Engineer: The target is a Streptomyces primase C-terminal 1 domain-containing protein, possibly just one domain of it. Its site is a mostly helical surface, and the binder is a 94-residue minibinder.

Target sequence: MIAPPPRTHRATTRPHHQGQGLIHFVLSAREGQRNTRLFWAACRAYENGLGDTLTEALASAAIRTGLPEHEARATIQSAARLTAG

Starting binder: SAIRRLFDLLRIVSADDVERVGEISVSIADLLPPPEQFREALDLLEEYIESEDGDREIAKSVYLAIHFAKQQKLGPNASPEVRRRLARLKRRLA

The two are predicted to dock like this:
Amino acid sequence: MIAPPPRTHRATTRPHHQGQGLIHFVLSAREGQRNTRLFWAACRAYENGLGDTLTEALASAAIRTGLPEHEARATIQSAARLTAG
Amino acid sequence: SAIRRLFDLLRIVSADDVERVGEISVSIADLLPPPEQFREALDLLEEYIESEDGDREIAKSVYLAIHFAKQQKLGPNASPEVRRRLARLKRRLA
Repeated sequence: MIAPPPRTHRATTRPHHQGQGLIHFVLSAREGQRNTRLFWAACRAYENGLGDTLTEALASAAIRTGLPEHEARATIQSAARLTAG
Repeated sequence: SAIRRLFDLLRIVSADDVERVGEISVSIADLLPPPEQFREALDLLEEYIESEDGDREIAKSVYLAIHFAKQQKLGPNASPEVRRRLARLKRRLA
């Protein structure tokens, strides 16, 4: 497979940079945003092929900010369903 | 409007700045329970997608936040117009 032209860095964005930003984004959540931030980050992880690698870390980050564990898992499942379909 | 100002910010943010894109997307979603604000956000998202500054990955990110806001705040079956527009946007952005 020939690498795409370097002009578009979204096509060449590395998983480590996206994962670090996504985890920080979830950890920075204010009260009332925890679910929305987790959903958003999980969808981005699945879309970029990182779902199996990142979703446990993302859920753990959300739980550390105060999101109940059952809610975190439901939110990850919702993200998986949206991005599969 | 506040939603329009947030879309103005999206035109100048780098798509690689994942945290900033996410913060703006979630801020848009925070303004959404009224149905008229859902319509405004969708109008502005469509305008953004067609603009010279529109970025597909940023548009997808905003779509996700609006989708989640609709599901959480109105329910999956409420507001059939918003539901249909979100389905069209999902296909367009796929």

Analyst: All structures and outcomes here are computed, not measured, so real binding may differ. Each trial changes the parent sequence, meaning the best binder so far.

Engineer: The first trial makes D16Y, A65N and K90H. Loop residue D16 grazes target R10, A65 in helix 4 grazes target W40, and K90 in helix 5 rests on target L82 and hydrogen-bonds to the G85 backbone. Would these changes compromise the hold?

Analyst: Yes, they are predicted to, so the parent sequence stays. The binder shifts: Y16 meets target P4, N65 meets target F39 and W40, and H90 only brushes its old partners. Binder E19 and S61 each lose a hydrogen bond. Histidine may lack lysine's reach, but no change is isolated.

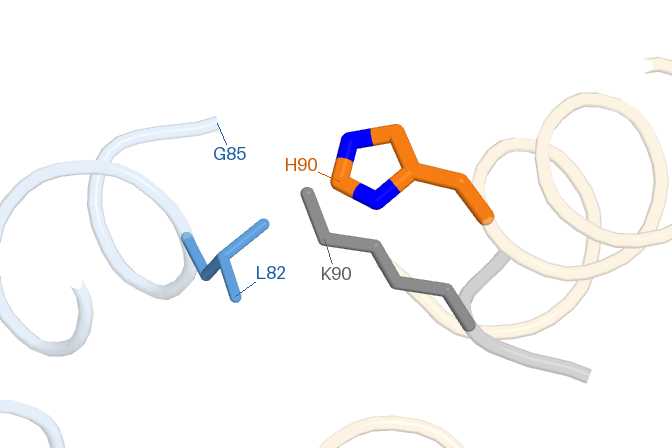
K90H beside target L82 and G85, with the old side chain gray, the new one orange and target residues blue. Only one of the repeated predictions is pictured each time, with dashes for its possible hydrogen bonds; only those that persist from model to model count as bonds in the text.

Engineer: Next come V21F and V26K in helix 2, with L64N in helix 4. V21 skims target W40, V26 sits against target F25, Q33 and T36, and L64 against target C43. Do they undermine what the parent sequence does well?

Analyst: Yes, severely in the prediction, and they are dropped. No reliable pose emerges, so there are no contacts to interpret. Replacing two hydrophobic interface residues with polar ones is a plausible cause.

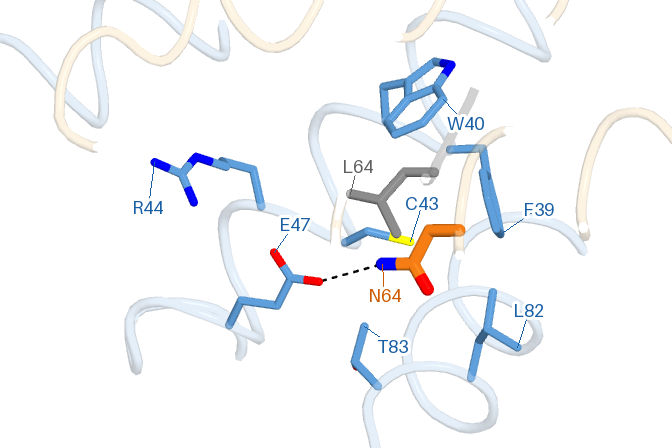
L64N with target residues including W40, C43 and E47.

Engineer: Binder E23 lies against target F25, and F68 against target N35, T36 and F39. Do E23I and F68H weaken or strengthen the grip?

Analyst: They greatly weaken the predicted grip and are discarded. Both positions keep their partners, and H68 adds a hydrogen bond to target N35, though binder H67 loses target F39. The contacts hardly explain so large a fall; perhaps this patch prefers the more hydrophobic ring.

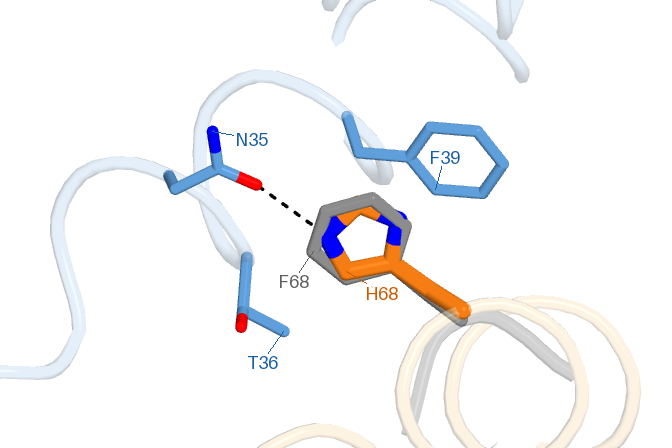
F68H beside target N35, T36 and F39.

Engineer: Consider D16N and E57H. D16 grazes target R10, while E57 in helix 4 has no stable partner. Do they raise, lower or preserve binding?

Analyst: They roughly preserve predicted binding, and the parent sequence stays. Neither new residue holds a contact, which probably explains the indifference.

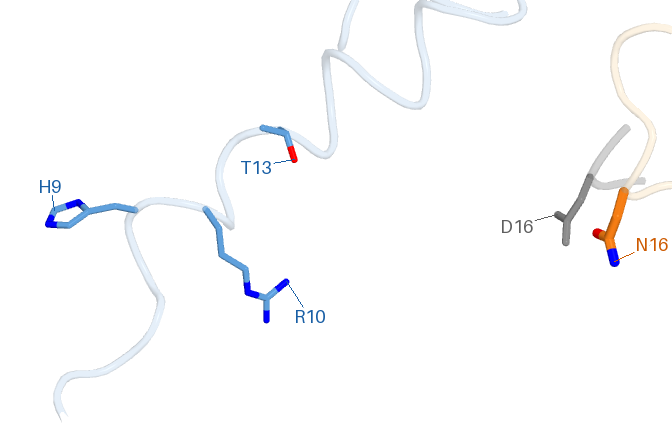
D16N near target H9, R10 and T13.

Engineer: E57N changes that same unengaged residue, and L64M the leucine against target C43. Would they compromise the hold?

Analyst: Unlikely; the hold is expected to tighten, and this becomes the parent sequence. M64 touches target E47 as well as C43, while N57 stays unengaged. Binder V18 gains target R44, and binder Y63 gains target L82. Methionine's longer, flexible chain may fit better, although the two changes are not separated.

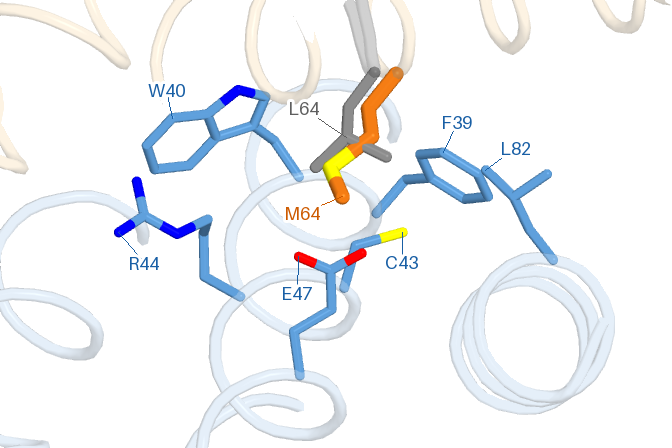
L64M with target residues including C43, E47 and L82.

Engineer: E19 in helix 2 leans on and hydrogen-bonds to target H24, and A65 skims target W40. Do E19I and A65Y undermine the parent sequence?

Analyst: Yes, the prediction is far worse, and neither is kept. The binder has no dependable placement. Isoleucine cannot make that side-chain hydrogen bond, and tyrosine may crowd target W40, but neither cause is established.

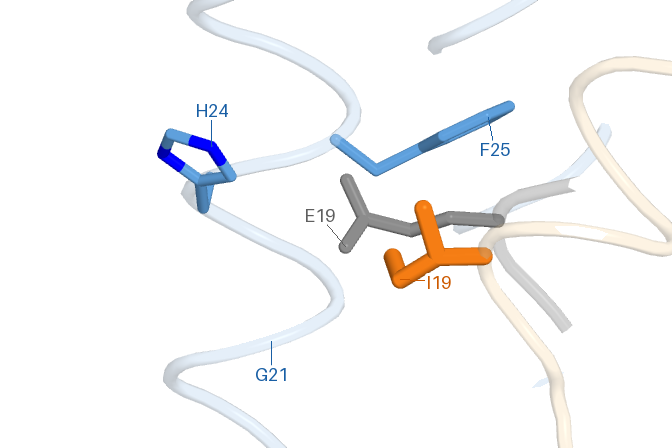
E19I beside target G21, H24 and F25.

Engineer: L42 in helix 3 has no steady target contact, M64 touches target C43 and E47, and K90 touches target L82. Do L42F, M64Y and K90R weaken or strengthen the grip?

Analyst: They strengthen the modelled grip, and all three carry forward. Y64 lies against target C43, L82 and T83 and hydrogen-bonds to E47. R90 adds a hydrogen bond to the target L82 backbone, while F42 stays unengaged. Binder V18 trades target R44 for G21 and L22, and binder V21 settles on target W40. Tyrosine plausibly suits this mixed patch by offering both a ring and a hydroxyl, though the credit may be shared.

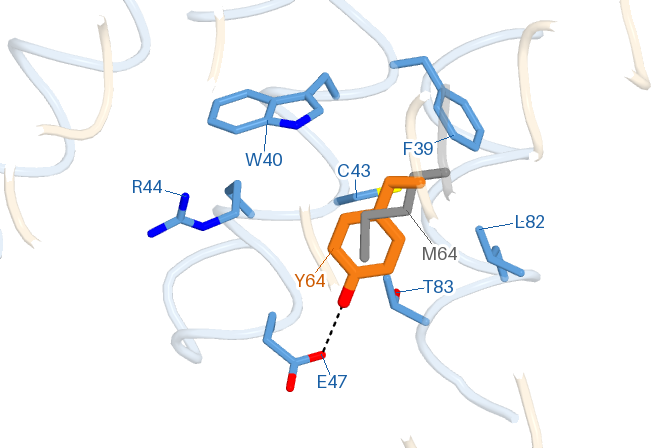
M64Y with target residues including C43, E47, L82 and T83.

Engineer: Consider V26L and Y64Q. V26 touches target F25, Q33 and T36, and Y64 has the contacts just described. Do they raise, lower or preserve binding?

Analyst: Computed binding is about preserved, so the parent sequence stands. L26 trades target Q33 for R37 and W40. Q64 still touches target C43 and L82, and hydrogen-bonds to R44 and E47. A long polar side chain may therefore substitute for the ring, unless leucine is offsetting a loss.

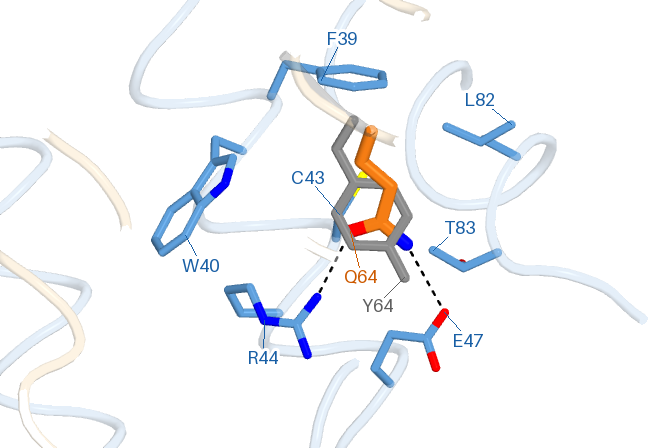
Y64Q with target residues including C43, R44, E47 and L82.

Engineer: Binder G22 brushes target F25 and W40, S25 rests on target W40, and F68 covers target N35, T36 and F39. Would G22V, S25V and F68L compromise the hold?

Analyst: Yes, a large loss is predicted, and they are dropped. The pose shifts, V22 presses on target F25 and W40, V25 disengages, and L68 loses target T36. Added bulk at the glycine may displace helix 2, and leucine may cover less surface than phenylalanine.

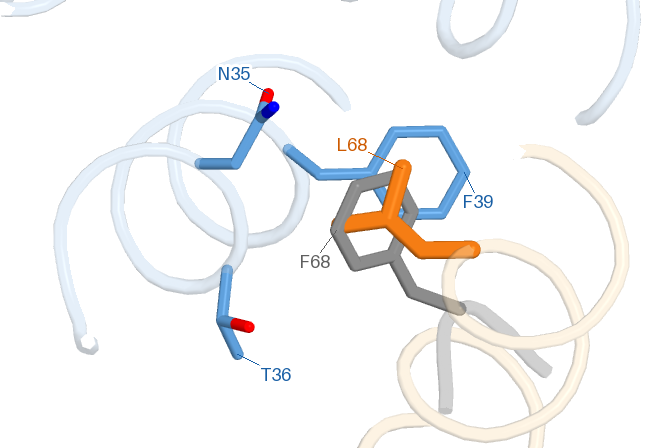
F68L beside target N35, T36 and F39.

Engineer: Neither D8 in helix 1 nor N57 has a stable target contact. Do D8S and N57Q undermine what the parent sequence does well?

Analyst: No, they are predicted to build on it, and both join the parent sequence. S8 stays unengaged, but Q57 lies against target R44 and hydrogen-bonds to N48. Glutamine's extra carbon probably brings its amide within reach, though D8S could contribute indirectly.

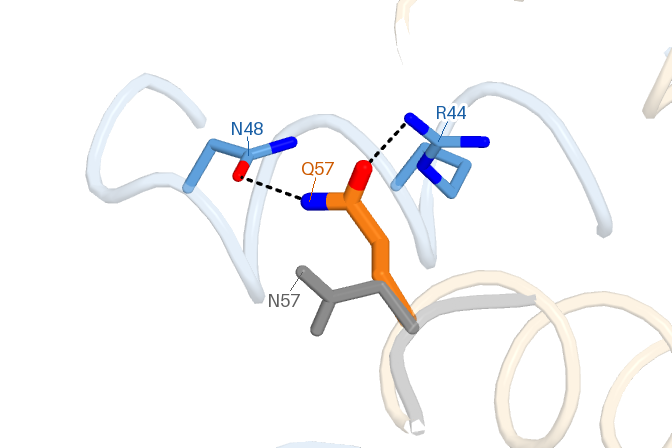
N57Q beside target R44 and N48.

Engineer: Q57 has those contacts, Y64 spans target C43, E47, L82 and T83, and R90 now hydrogen-bonds to the target backbone at R81 and L82. Do Q57E, Y64I and R90K weaken or strengthen the grip?

Analyst: They sharply weaken the expected grip and are not kept. E57 disengages, I64 touches target F39, W40 and C43 without bonding to E47, and K90 only grazes target L82 and G85. Salt bridges from binder E23 to target R37 and binder K60 to target E47 also vanish. Losing so many polar links probably explains the fall.

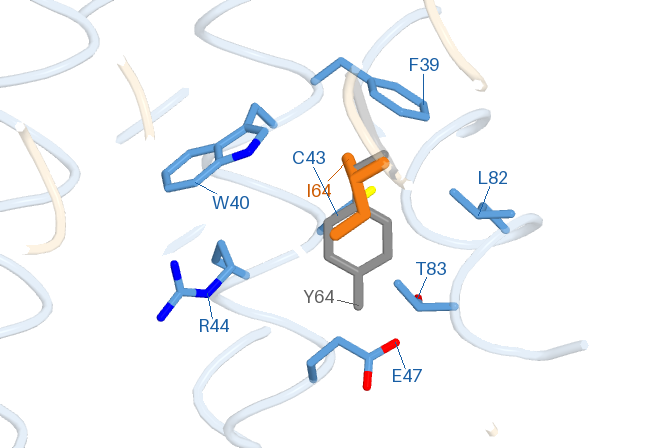
Y64I with target residues including F39, W40, C43 and E47.

Engineer: Consider A15E and H67M. Loop residue A15 skims target R44, and H67 in helix 4 touches target F39 and L82. Do they raise, lower or preserve binding?

Analyst: They lower predicted binding, so the parent sequence stays. E15 forms a salt bridge with target R44, but M67 loses target F39, and binder R90 loses its bond to target R81. The histidine ring may be worth more than a charge pair on a loop.

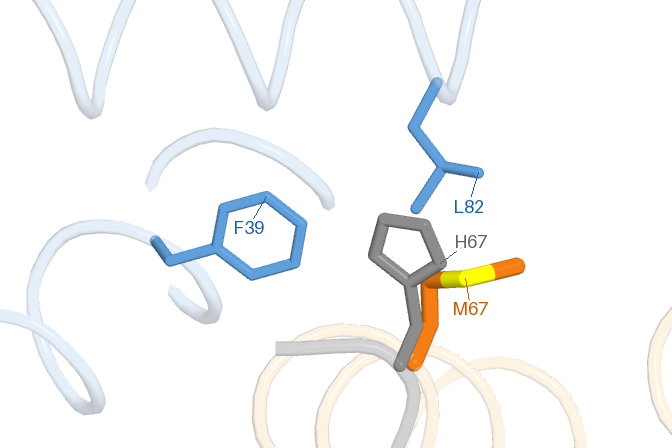
H67M beside target F39 and L82.

Engineer: V18 in helix 2 sits on target G21 and L22. S61 in helix 4 rests on target W40, with a backbone hydrogen bond to it, and also bonds to target R44. Would V18Q and S61Y compromise the hold?

Analyst: Yes, the modelled hold loosens, and both are dropped. Q18 moves to target R44, while Y61 keeps its target W40 contacts but touches R44 without a hydrogen bond. Binder Q57 loses target R44 too. Compact residues may fit these positions better.

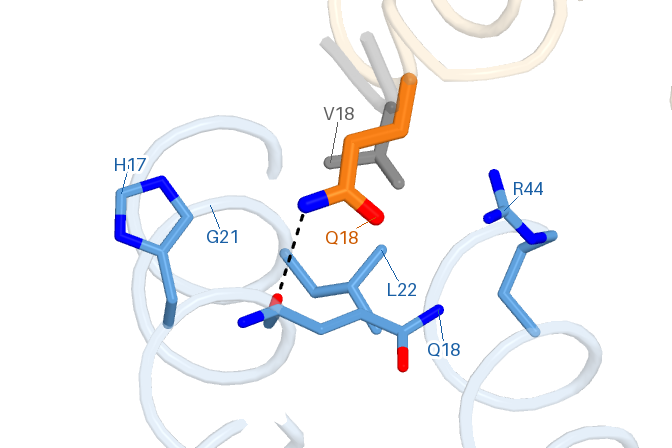
V18Q with target residues including G21, L22 and R44.

Engineer: Binder V21 touches target W40, K60 pairs with target E47, and R90 bonds to the target backbone at R81 and L82. Do V21Y, K60I and R90L undermine the parent sequence?

Analyst: Yes, heavily in the prediction, so it stays unchanged. Y21 keeps target W40 and adds a hydrogen bond to R44, but I60 disengages and L90 merely brushes target L82. The likely cost is that hydrocarbon side chains cannot replace the salt bridge or backbone bonds.

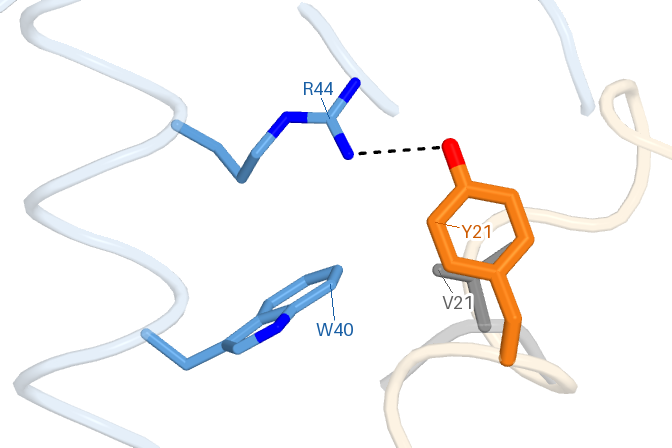
V21Y beside target W40 and R44.

Engineer: D30 in helix 2 hydrogen-bonds to target Q33, and Y63 in helix 4 leans on target L82. Do D30L and Y63F weaken or strengthen the grip?

Analyst: Neither; the predicted grip is essentially unchanged, and the parent sequence stands. F63 keeps target L82, while L30 only skims target G32 and Q33. Both the tyrosine hydroxyl and the aspartate's hydrogen bond appear dispensable.

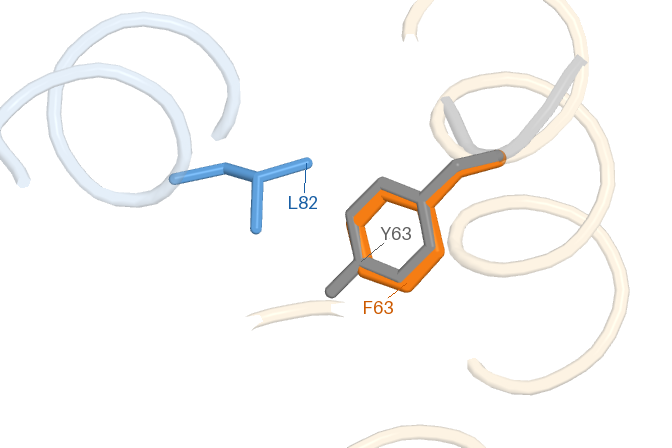
Y63F beside target L82.

Engineer: Consider V18Y and V21W. Binder V18 touches target G21 and L22, and binder V21 touches target W40. Do they raise, lower or preserve binding?

Analyst: They greatly lower computed binding and are discarded. Y18 adds target Q18 and W40, bonding to the Q18 backbone, and W21 adds target R44. However, binder E23 loses its salt bridge, S25 loses target W40, and Q57 loses target R44. The large rings may gain local contacts at the expense of the wider fit.

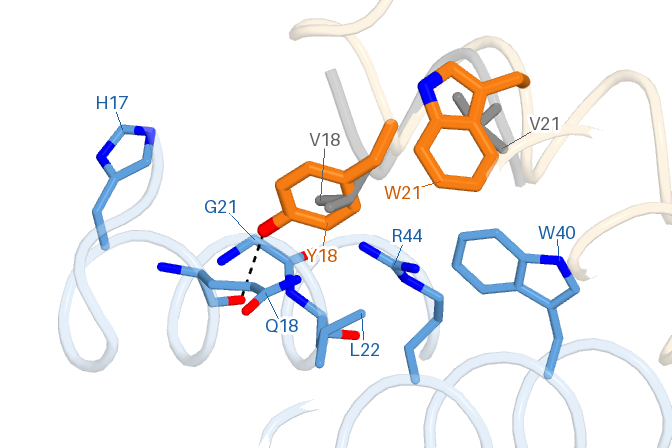
V18Y and V21W with target residues including Q18, G21, L22, W40 and R44.

Engineer: Which design is best overall?

Analyst: The one carrying D8S, L42F, E57Q, L64Y and K90R, which is predicted to be far better than the start.

Final binder: SAIRRLFSLLRIVSADDVERVGEISVSIADLLPPPEQFREAFDLLEEYIESEDGDRQIAKSVYYAIHFAKQQKLGPNASPEVRRRLARLRRRLA

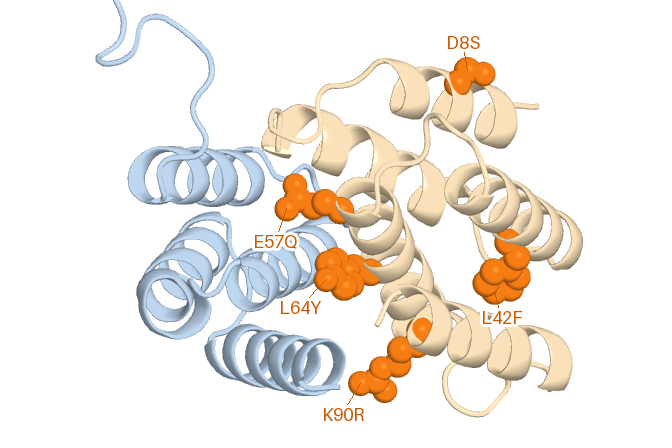
The final complex, with the target pale blue, the binder pale orange and side chains that differ from the start as orange spheres.

Engineer: What does this target want from a binder?

Analyst: The predictions favor an interface carried by binder helices 2 and 4. Helix 2 offers compact V18, V21, S25 and V26 to the surface around target L22, F25 and W40, while E19 bonds to target H24 and E23 pairs with target R37. Helix 4 sets small S61 against target W40, and rings at 63, 67 and 68 around target F39 and L82.

They also favor long side chains with polar tips: Q57 for target N48, K60 and Y64 for target E47, and R90 for the target backbone at R81 and L82. Glutamine may also serve at binder position 64.

Since changes always come in groups, these preferences are inferences. The predictions argue against adding bulk at binder positions 18, 21, 22, 61 and 65, replacing F68, or giving up several polar links at once.